Mutating an antibody Fv against a BrnT family toxin

The starting design was an antibody Fv modelled against a BrnT family toxin from Acetobacteraceae, on a site made of helices, strands and loops. All structures and outcomes here are predictions from a structural model, plausible but never checked by measurement.

Target: MIQPVPLRDYSVFTDEGLFSAYYIAYTIRMRYDWDDTKRAANIAKHGVDFTAAEDFEWDVALVIASHSATEPRLVGIAPIRRRLHVLVYSIETRIVRIISLRKANRREAKLYEAQT

Starting design: VH: QVQLVQSGAEVKKPGASVKVSCKASGYTFTVDTMHWVRQAPGQGLEWMGEINLDNGVANYNEKFNTRVTMTRDTSTSTVYMELSSLRSEDTAVYYCVLLNDEDDDDYFDYWGQGTTVTVSS VL: DIQLTQSPSFLSASVGDRVTITCSASTSIDYLEWYQQKPGKAPKLLIYTVSKLASGVPSRFSGSGSGTEFTLTISSLQPEDFATYYCHQLFGYTSTFGQGTKLEIK

Computed backbone of the complex, before any changes:
Amino acid sequence: MIQPVPLRDYSVFTDEGLFSAYYIAYTIRMRYDWDDTKRAANIAKHGVDFTAAEDFEWDVALVIASHSATEPRLVGIAPIRRRLHVLVYSIETRIVRIISLRKANRREAKLYEAQT
Amino acid sequence: QVQLVQSGAEVKKPGASVKVSCKASGYTFTVDTMHWVRQAPGQGLEWMGEINLDNGVANYNEKFNTRVTMTRDTSTSTVYMELSSLRSEDTAVYYCVLLNDEDDDDYFDYWGQGTTVTVSS
Amino acid sequence: DIQLTQSPSFLSASVGDRVTITCSASTSIDYLEWYQQKPGKAPKLLIYTVSKLASGVPSRFSGSGSGTEFTLTISSLQPEDFATYYCHQLFGYTSTFGQGTKLEIK
């Protein structure tokens, strides 16, 4: 079963017939960007490399808007290789800018279970 | 021994802002969250919001969402709560409190001593 | 958001009495805490995860319940137990307290 991708490429759905644009969106990977200093810090703190976001299961993700002193943040909760992870990010254009990535704690897992 | 020490009492006029600090000692910032809880005179406890100490992401009670800002400074182990557009009903004791989620249990383990904020004309 | 309603809001009791305070949730919850607060002091944890006794808390305190109904019981009231009691829940990224139950000597 083909899972729908998140909204990152929905502009493609408006150019041609829905079927063609929909198929292209399903084959396009999410584009990621990050600060390399934050990547190194995240590995040191959490043991998780930002490159693991390539396996983040967006199609079953719970996404929550949140707050930060500097700019709006989104929190995504979804499996990476069968383990729930929490991805803190922002979206600019069609690029996910990763701020942090870690394994979910118990209350985040409970929230995910209740919402999905 | 974890200890939370808050900044001193504040007296403010309506329309002003207040920024309360909470310094943690005996604790390394991790995935734990710091919460803010207030209590008006003679009233119950009211949860205001939380901030994740590792990544700085905050979640606020809808009641305060447009007026509250929570931040942290990992270099000083300090959390801040700022409440703007103060009203007389914001007169309260403000507590910082650390959520402990070890061993699959969530509870407010360590409370600051409280900071009295008085809003009066 | 999940609302917690305590009953009663005010209770008068004598030393030695058995006291029960209830907390009703607007939806089913799995975890609930009880806190004790004395005037001029920060709250103190009594019970976590519905029924687990916090360290240093006397065994006369107990918690029970499931779904939407929870209770705090003090089996034999002592002079130091006169205080205000709050139930509390945390779910996801939001938290609520009950309105409190003031327990006084009479």

HC and LC mark the binder's heavy and light chains, each numbered sequentially; residues without a chain label are the target's. CDR-H2 reached from Lys45 and His46 across Val88 and Ser100 to Ser66 and His67. CDR-H3 met Asn105, Arg106 and Arg107, and HC Glu50 formed a salt bridge with Arg107. CDR-L1 and CDR-L3 lay along the helix bearing these arginines. Each mutant was compared with the baseline, the best design up to that point.

1. HC A58N was predicted to be neutral, so the baseline stayed. Both residues hydrogen-bonded to Ser66 and His67 through their backbone, which probably explains why this CDR-H2 position tolerated the swap.

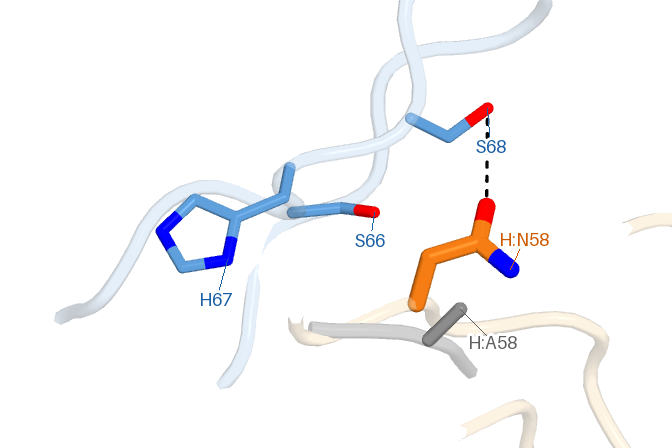
HC A58N beside target Ser66, His67 and Ser68, with the old side chain gray, the new one orange and target residues blue. Each close-up shows one of several predicted models, with close polar atoms joined by dashes; the text goes by what most predictions agree on, which may be fewer bonds.

2. LC Y93F underperformed in silico and was dropped. In CDR-L3, the tyrosine had rested against Ile64, Val75, Glu108 and Leu111 and hydrogen-bonded to Glu108. The mutant could not be placed reliably, but phenylalanine lacks only the hydroxyl, suggesting that this polar group mattered.

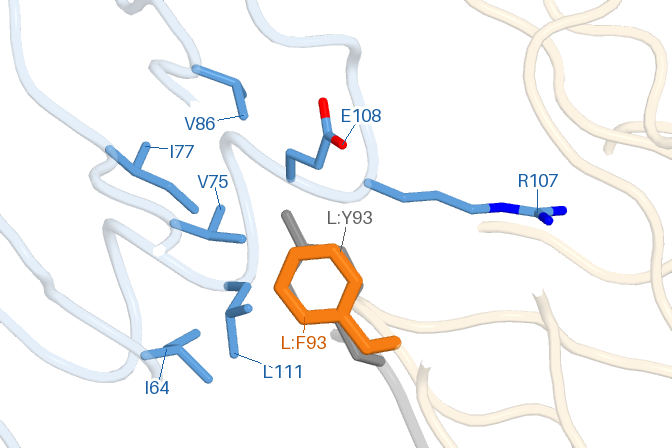
LC Y93F with target Ile64, Val75, Glu108 and Leu111.

3. With HC N55D, predicted affinity increased, and the mutant became the baseline. In CDR-H2, asparagine had hydrogen-bonded to Ser100; aspartate instead lay against Val88 and made a backbone hydrogen bond to Arg73. A negative charge may suit a patch flanked by Arg73 and Arg102.

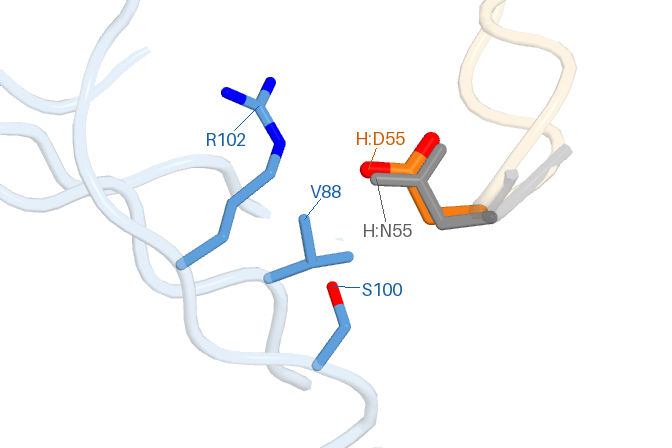
HC N55D with target Val88, Ser100 and Arg102.

4. HC N52Q was computed to be unfavorable and was discarded. The CDR-H2 asparagine had only grazed Arg102, and the longer amide yielded no dependable pose, leaving the loss unexplained by contacts.

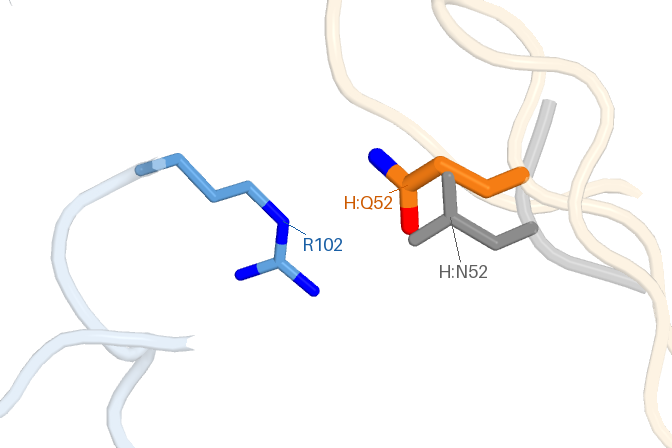
HC N52Q beside target Arg102.

5. LC Y93N brought a large predicted loss and was rejected. The tyrosine had contacted Ile64, Glu108 and Leu111, while the mutant's placement was uncertain. Asparagine presumably could neither cover the hydrophobic patch nor reach Glu108 as the ring and its hydroxyl had.

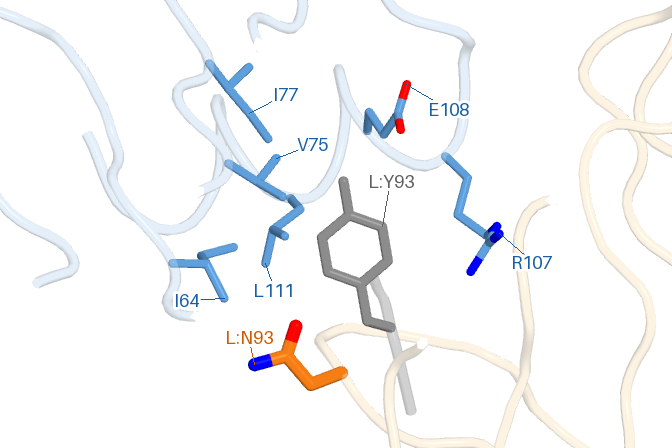
LC Y93N, laid onto the baseline pose, with target Ile64, Glu108 and Leu111.

6. HC G56D was predicted to be beneficial and was carried forward. The CDR-H2 glycine had made no lasting contact. Aspartate hydrogen-bonded to Ser68 and the backbone of Ala69, so the gain plausibly came from offering acceptors to this stretch of the target.

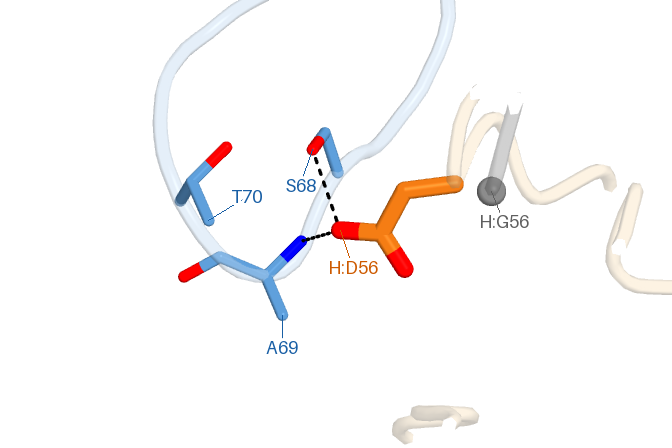
HC G56D with target Ser68, Ala69 and Thr70.

7. HC N52F/L99Q outperformed the baseline in silico and replaced it. Where asparagine had brushed only Arg102, HC Phe52 also lightly touched Asn105, Arg107 and Glu108. In CDR-H3, HC Gln99 turned leucine's faint contact with Arg107 into a hydrogen bond. HC Asp55 settled against Ser100, while HC Asp56 lost its bond to Ala69. Either the broader ring or the new amide could have helped; neither was tested alone.

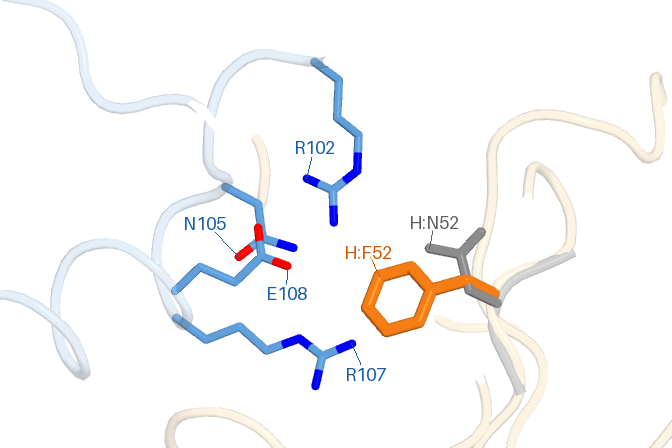
HC N52F with target Arg102, Asn105, Arg107 and Glu108.

8. For LC G92I, predicted affinity decreased sharply, and glycine was retained. This CDR-L3 glycine had hydrogen-bonded to Arg107 through its backbone, including a main-chain-to-main-chain bond. The mutant gave no trustworthy pose; a branched side chain may have prevented so close an approach.

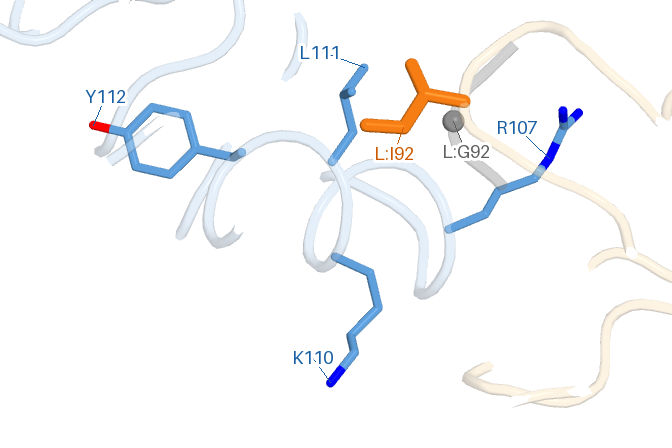
LC G92I, laid onto the baseline pose, with target Arg107, Lys110, Leu111 and Tyr112.

9. HC D106L was computed to be strongly unfavorable and was not kept. Leucine preserved the CDR-H3 aspartate's packing against Arg107 but could not form its salt bridge with Arg106. Charge pairing, more than shape, seemed to be what this position supplied.

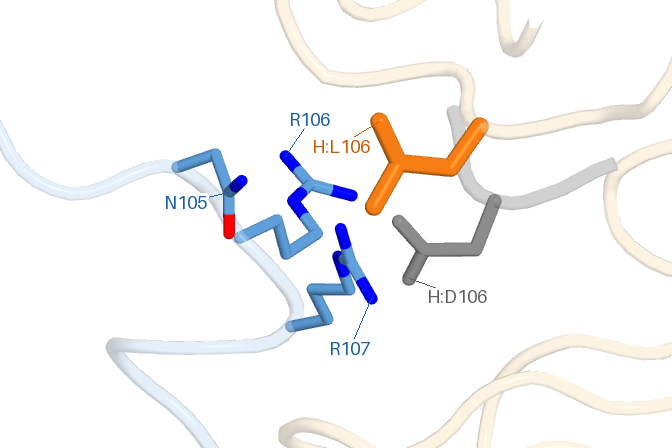
HC D106L with target Asn105, Arg106 and Arg107.

10. LC G92M underperformed badly in silico and was set aside. Again, glycine's backbone bonds to Arg107 gave way to an uncertain pose. Methionine is flexible and unbranched, so branching alone was unlikely to be the trouble here.

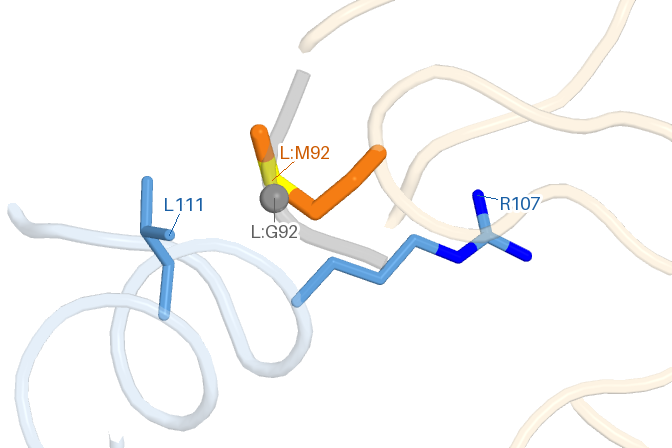
LC G92M with target Arg107 and Leu111.

11. HC A58K gave a predicted gain and joined the baseline. Lysine kept the backbone bond to His67 and restored one to Ser66 that the baseline had lacked. HC Val57 came against Val75, and HC Asp106 bonded to the backbone of Arg107, while HC Asn65 lost its bond to His67. Since asparagine had been neutral here on an earlier baseline, lysine may have helped by subtly reseating the loop; no salt bridge accounted for it.

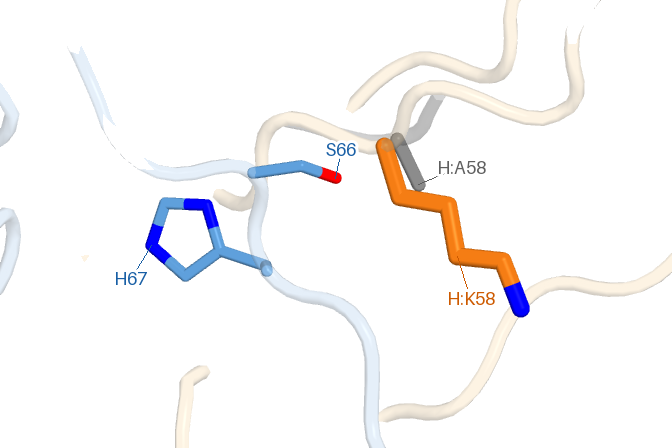
HC A58K with target Ser66 and His67.

12. HC D32I was computed to be favorable and was adopted. Neither residue at this CDR-H1 position contacted the target consistently, so any effect was probably indirect. HC Val31 now leaned on Arg102, and HC Asp101 gained a backbone bond to Asn105 and a salt bridge with Arg107. Meanwhile HC Gln99 and HC Asp106 lost their hydrogen bonds to Arg107.

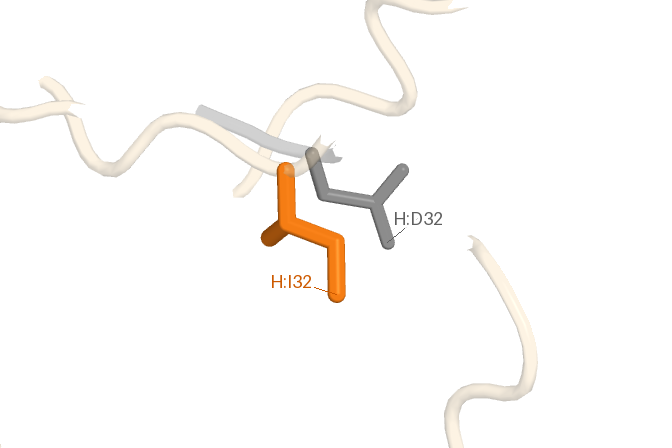
HC D32I, with no target residue near enough to be drawn.

13. LC Y31F/L90R was predicted to be deleterious, and both mutations were dropped. In CDR-L1, phenylalanine kept tyrosine's contacts with Arg106 and Lys110 and added Arg107. In CDR-L3, arginine lay against Arg107 as leucine had, but set like charges together. LC Lys52 also ended up near Arg106, which lost its bonds to HC Asp106 and LC Thr49. Repulsion was a plausible cause, although the two mutations were not separated.

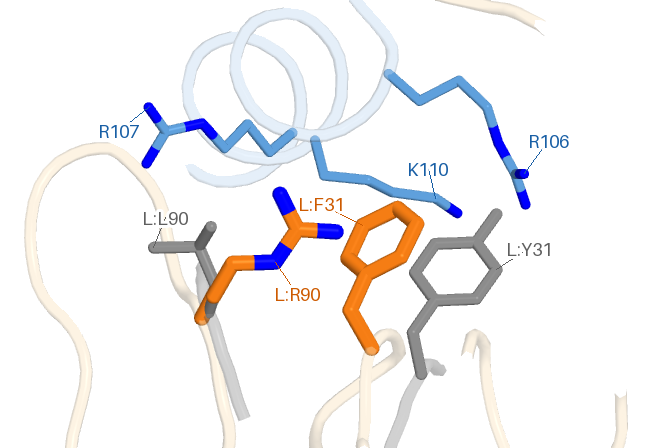
LC Y31F/L90R with target Arg106, Arg107 and Lys110.

14. LC G92D caused a steep predicted loss and was discarded. Aspartate retained a backbone bond to Arg107 but not the pairing of the two main chains. Contacts of HC Asp55 with Ser100, LC Asp30 with Lys110 and LC Thr49 with Arg106 also disappeared. Even a complementary charge apparently could not make up for adding a side chain.

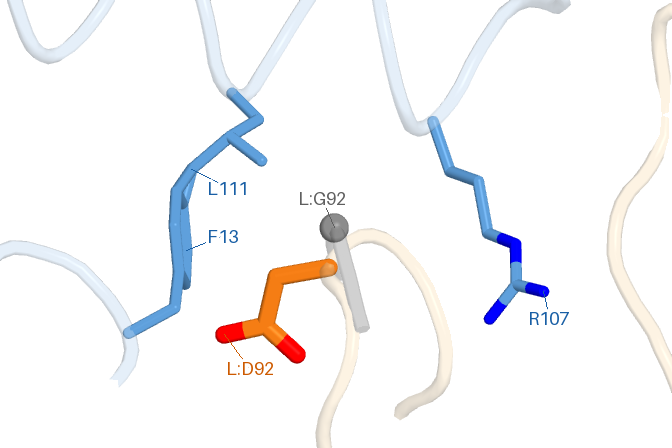
LC G92D with target Phe13, Arg107 and Leu111.

15. Predicted affinity decreased with HC E50Q, so glutamate stayed. Its salt bridge from CDR-H2 to Arg107 became a neutral hydrogen bond, and contacts with Ser100, His67 and Arg106 were lost elsewhere. The two side chains are nearly identical in shape, which pointed to the charge.

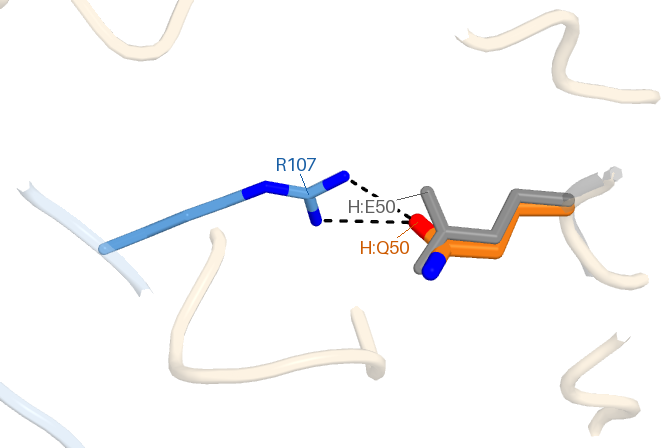
HC E50Q beside target Arg107.

16. LC G92A was predicted to be highly deleterious and was rejected. Alanine touched Leu111 but lost glycine's backbone bonds to Arg107, and contacts with Ser100 and Arg106 lapsed elsewhere. If even a methyl group was too much, the position probably needed glycine's small size or its backbone freedom.

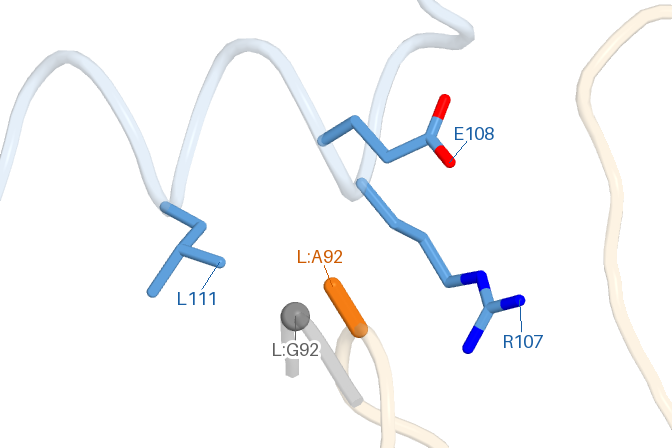
LC G92A with target Arg107, Glu108 and Leu111.

17. HC F52G underperformed by a wide margin in silico and was not adopted. The ring's light contacts with Arg102, Arg107 and Glu108 vanished. HC Asp54 also lost its packing against Lys45 and its bond to His46, and HC Asp55 its bond to Ser100. The ring may have braced CDR-H2, though glutamine's earlier loss suggested that added size alone was insufficient.

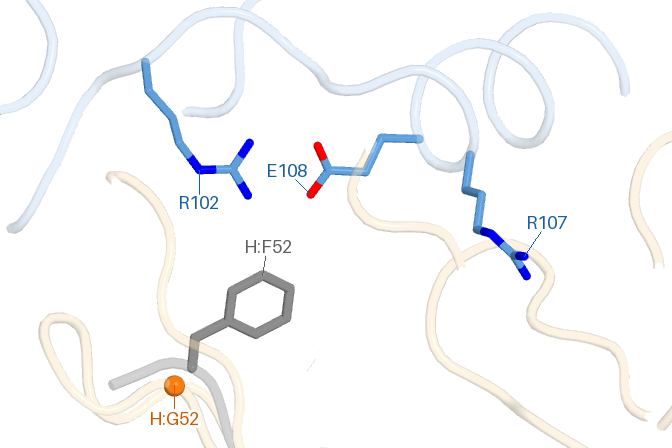
HC F52G with target Arg102, Arg107 and Glu108.

The best design overall was mutant 12, carrying HC D32I/N52F/N55D/G56D/A58K/L99Q with an unchanged LC. It far outperformed the start in silico, and its interface was modelled with confidence.

Final design: VH: QVQLVQSGAEVKKPGASVKVSCKASGYTFTVITMHWVRQAPGQGLEWMGEIFLDDDVKNYNEKFNTRVTMTRDTSTSTVYMELSSLRSEDTAVYYCVLQNDEDDDDYFDYWGQGTTVTVSS VL: DIQLTQSPSFLSASVGDRVTITCSASTSIDYLEWYQQKPGKAPKLLIYTVSKLASGVPSRFSGSGSGTEFTLTISSLQPEDFATYYCHQLFGYTSTFGQGTKLEIK

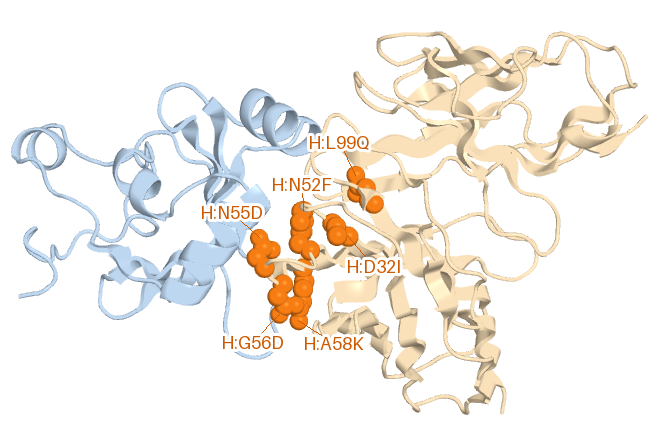
The final complex, with the target pale blue, the binder pale orange and side chains that differ from the start as orange spheres.

Taken together, the predictions favored acidic side chains facing the target's basic residues. HC Glu50 and HC Asp101 paired with Arg107, HC Asp106 with Arg106, HC Asp54 with Lys45 and LC Asp30 with Lys110. In CDR-L3, they favored glycine at LC 92, for backbone bonding to Arg107, and tyrosine at LC 93, whose ring covered Ile64, Val75, Ile77 and Leu111 while it bonded to Glu108.

In CDR-H2, they favored an aromatic ring at HC 52, aspartates at HC 55 and 56, and lysine at HC 58, whose backbone held Ser66 and His67. Isoleucine at HC 32 was preferred without a direct contact. The changes to avoid, by these predictions, were neutralizing HC Glu50 or HC Asp106, adding a side chain at LC 92, stripping the hydroxyl or ring from LC Tyr93, removing the ring at HC 52 and, less certainly, placing a positive charge beside Arg107.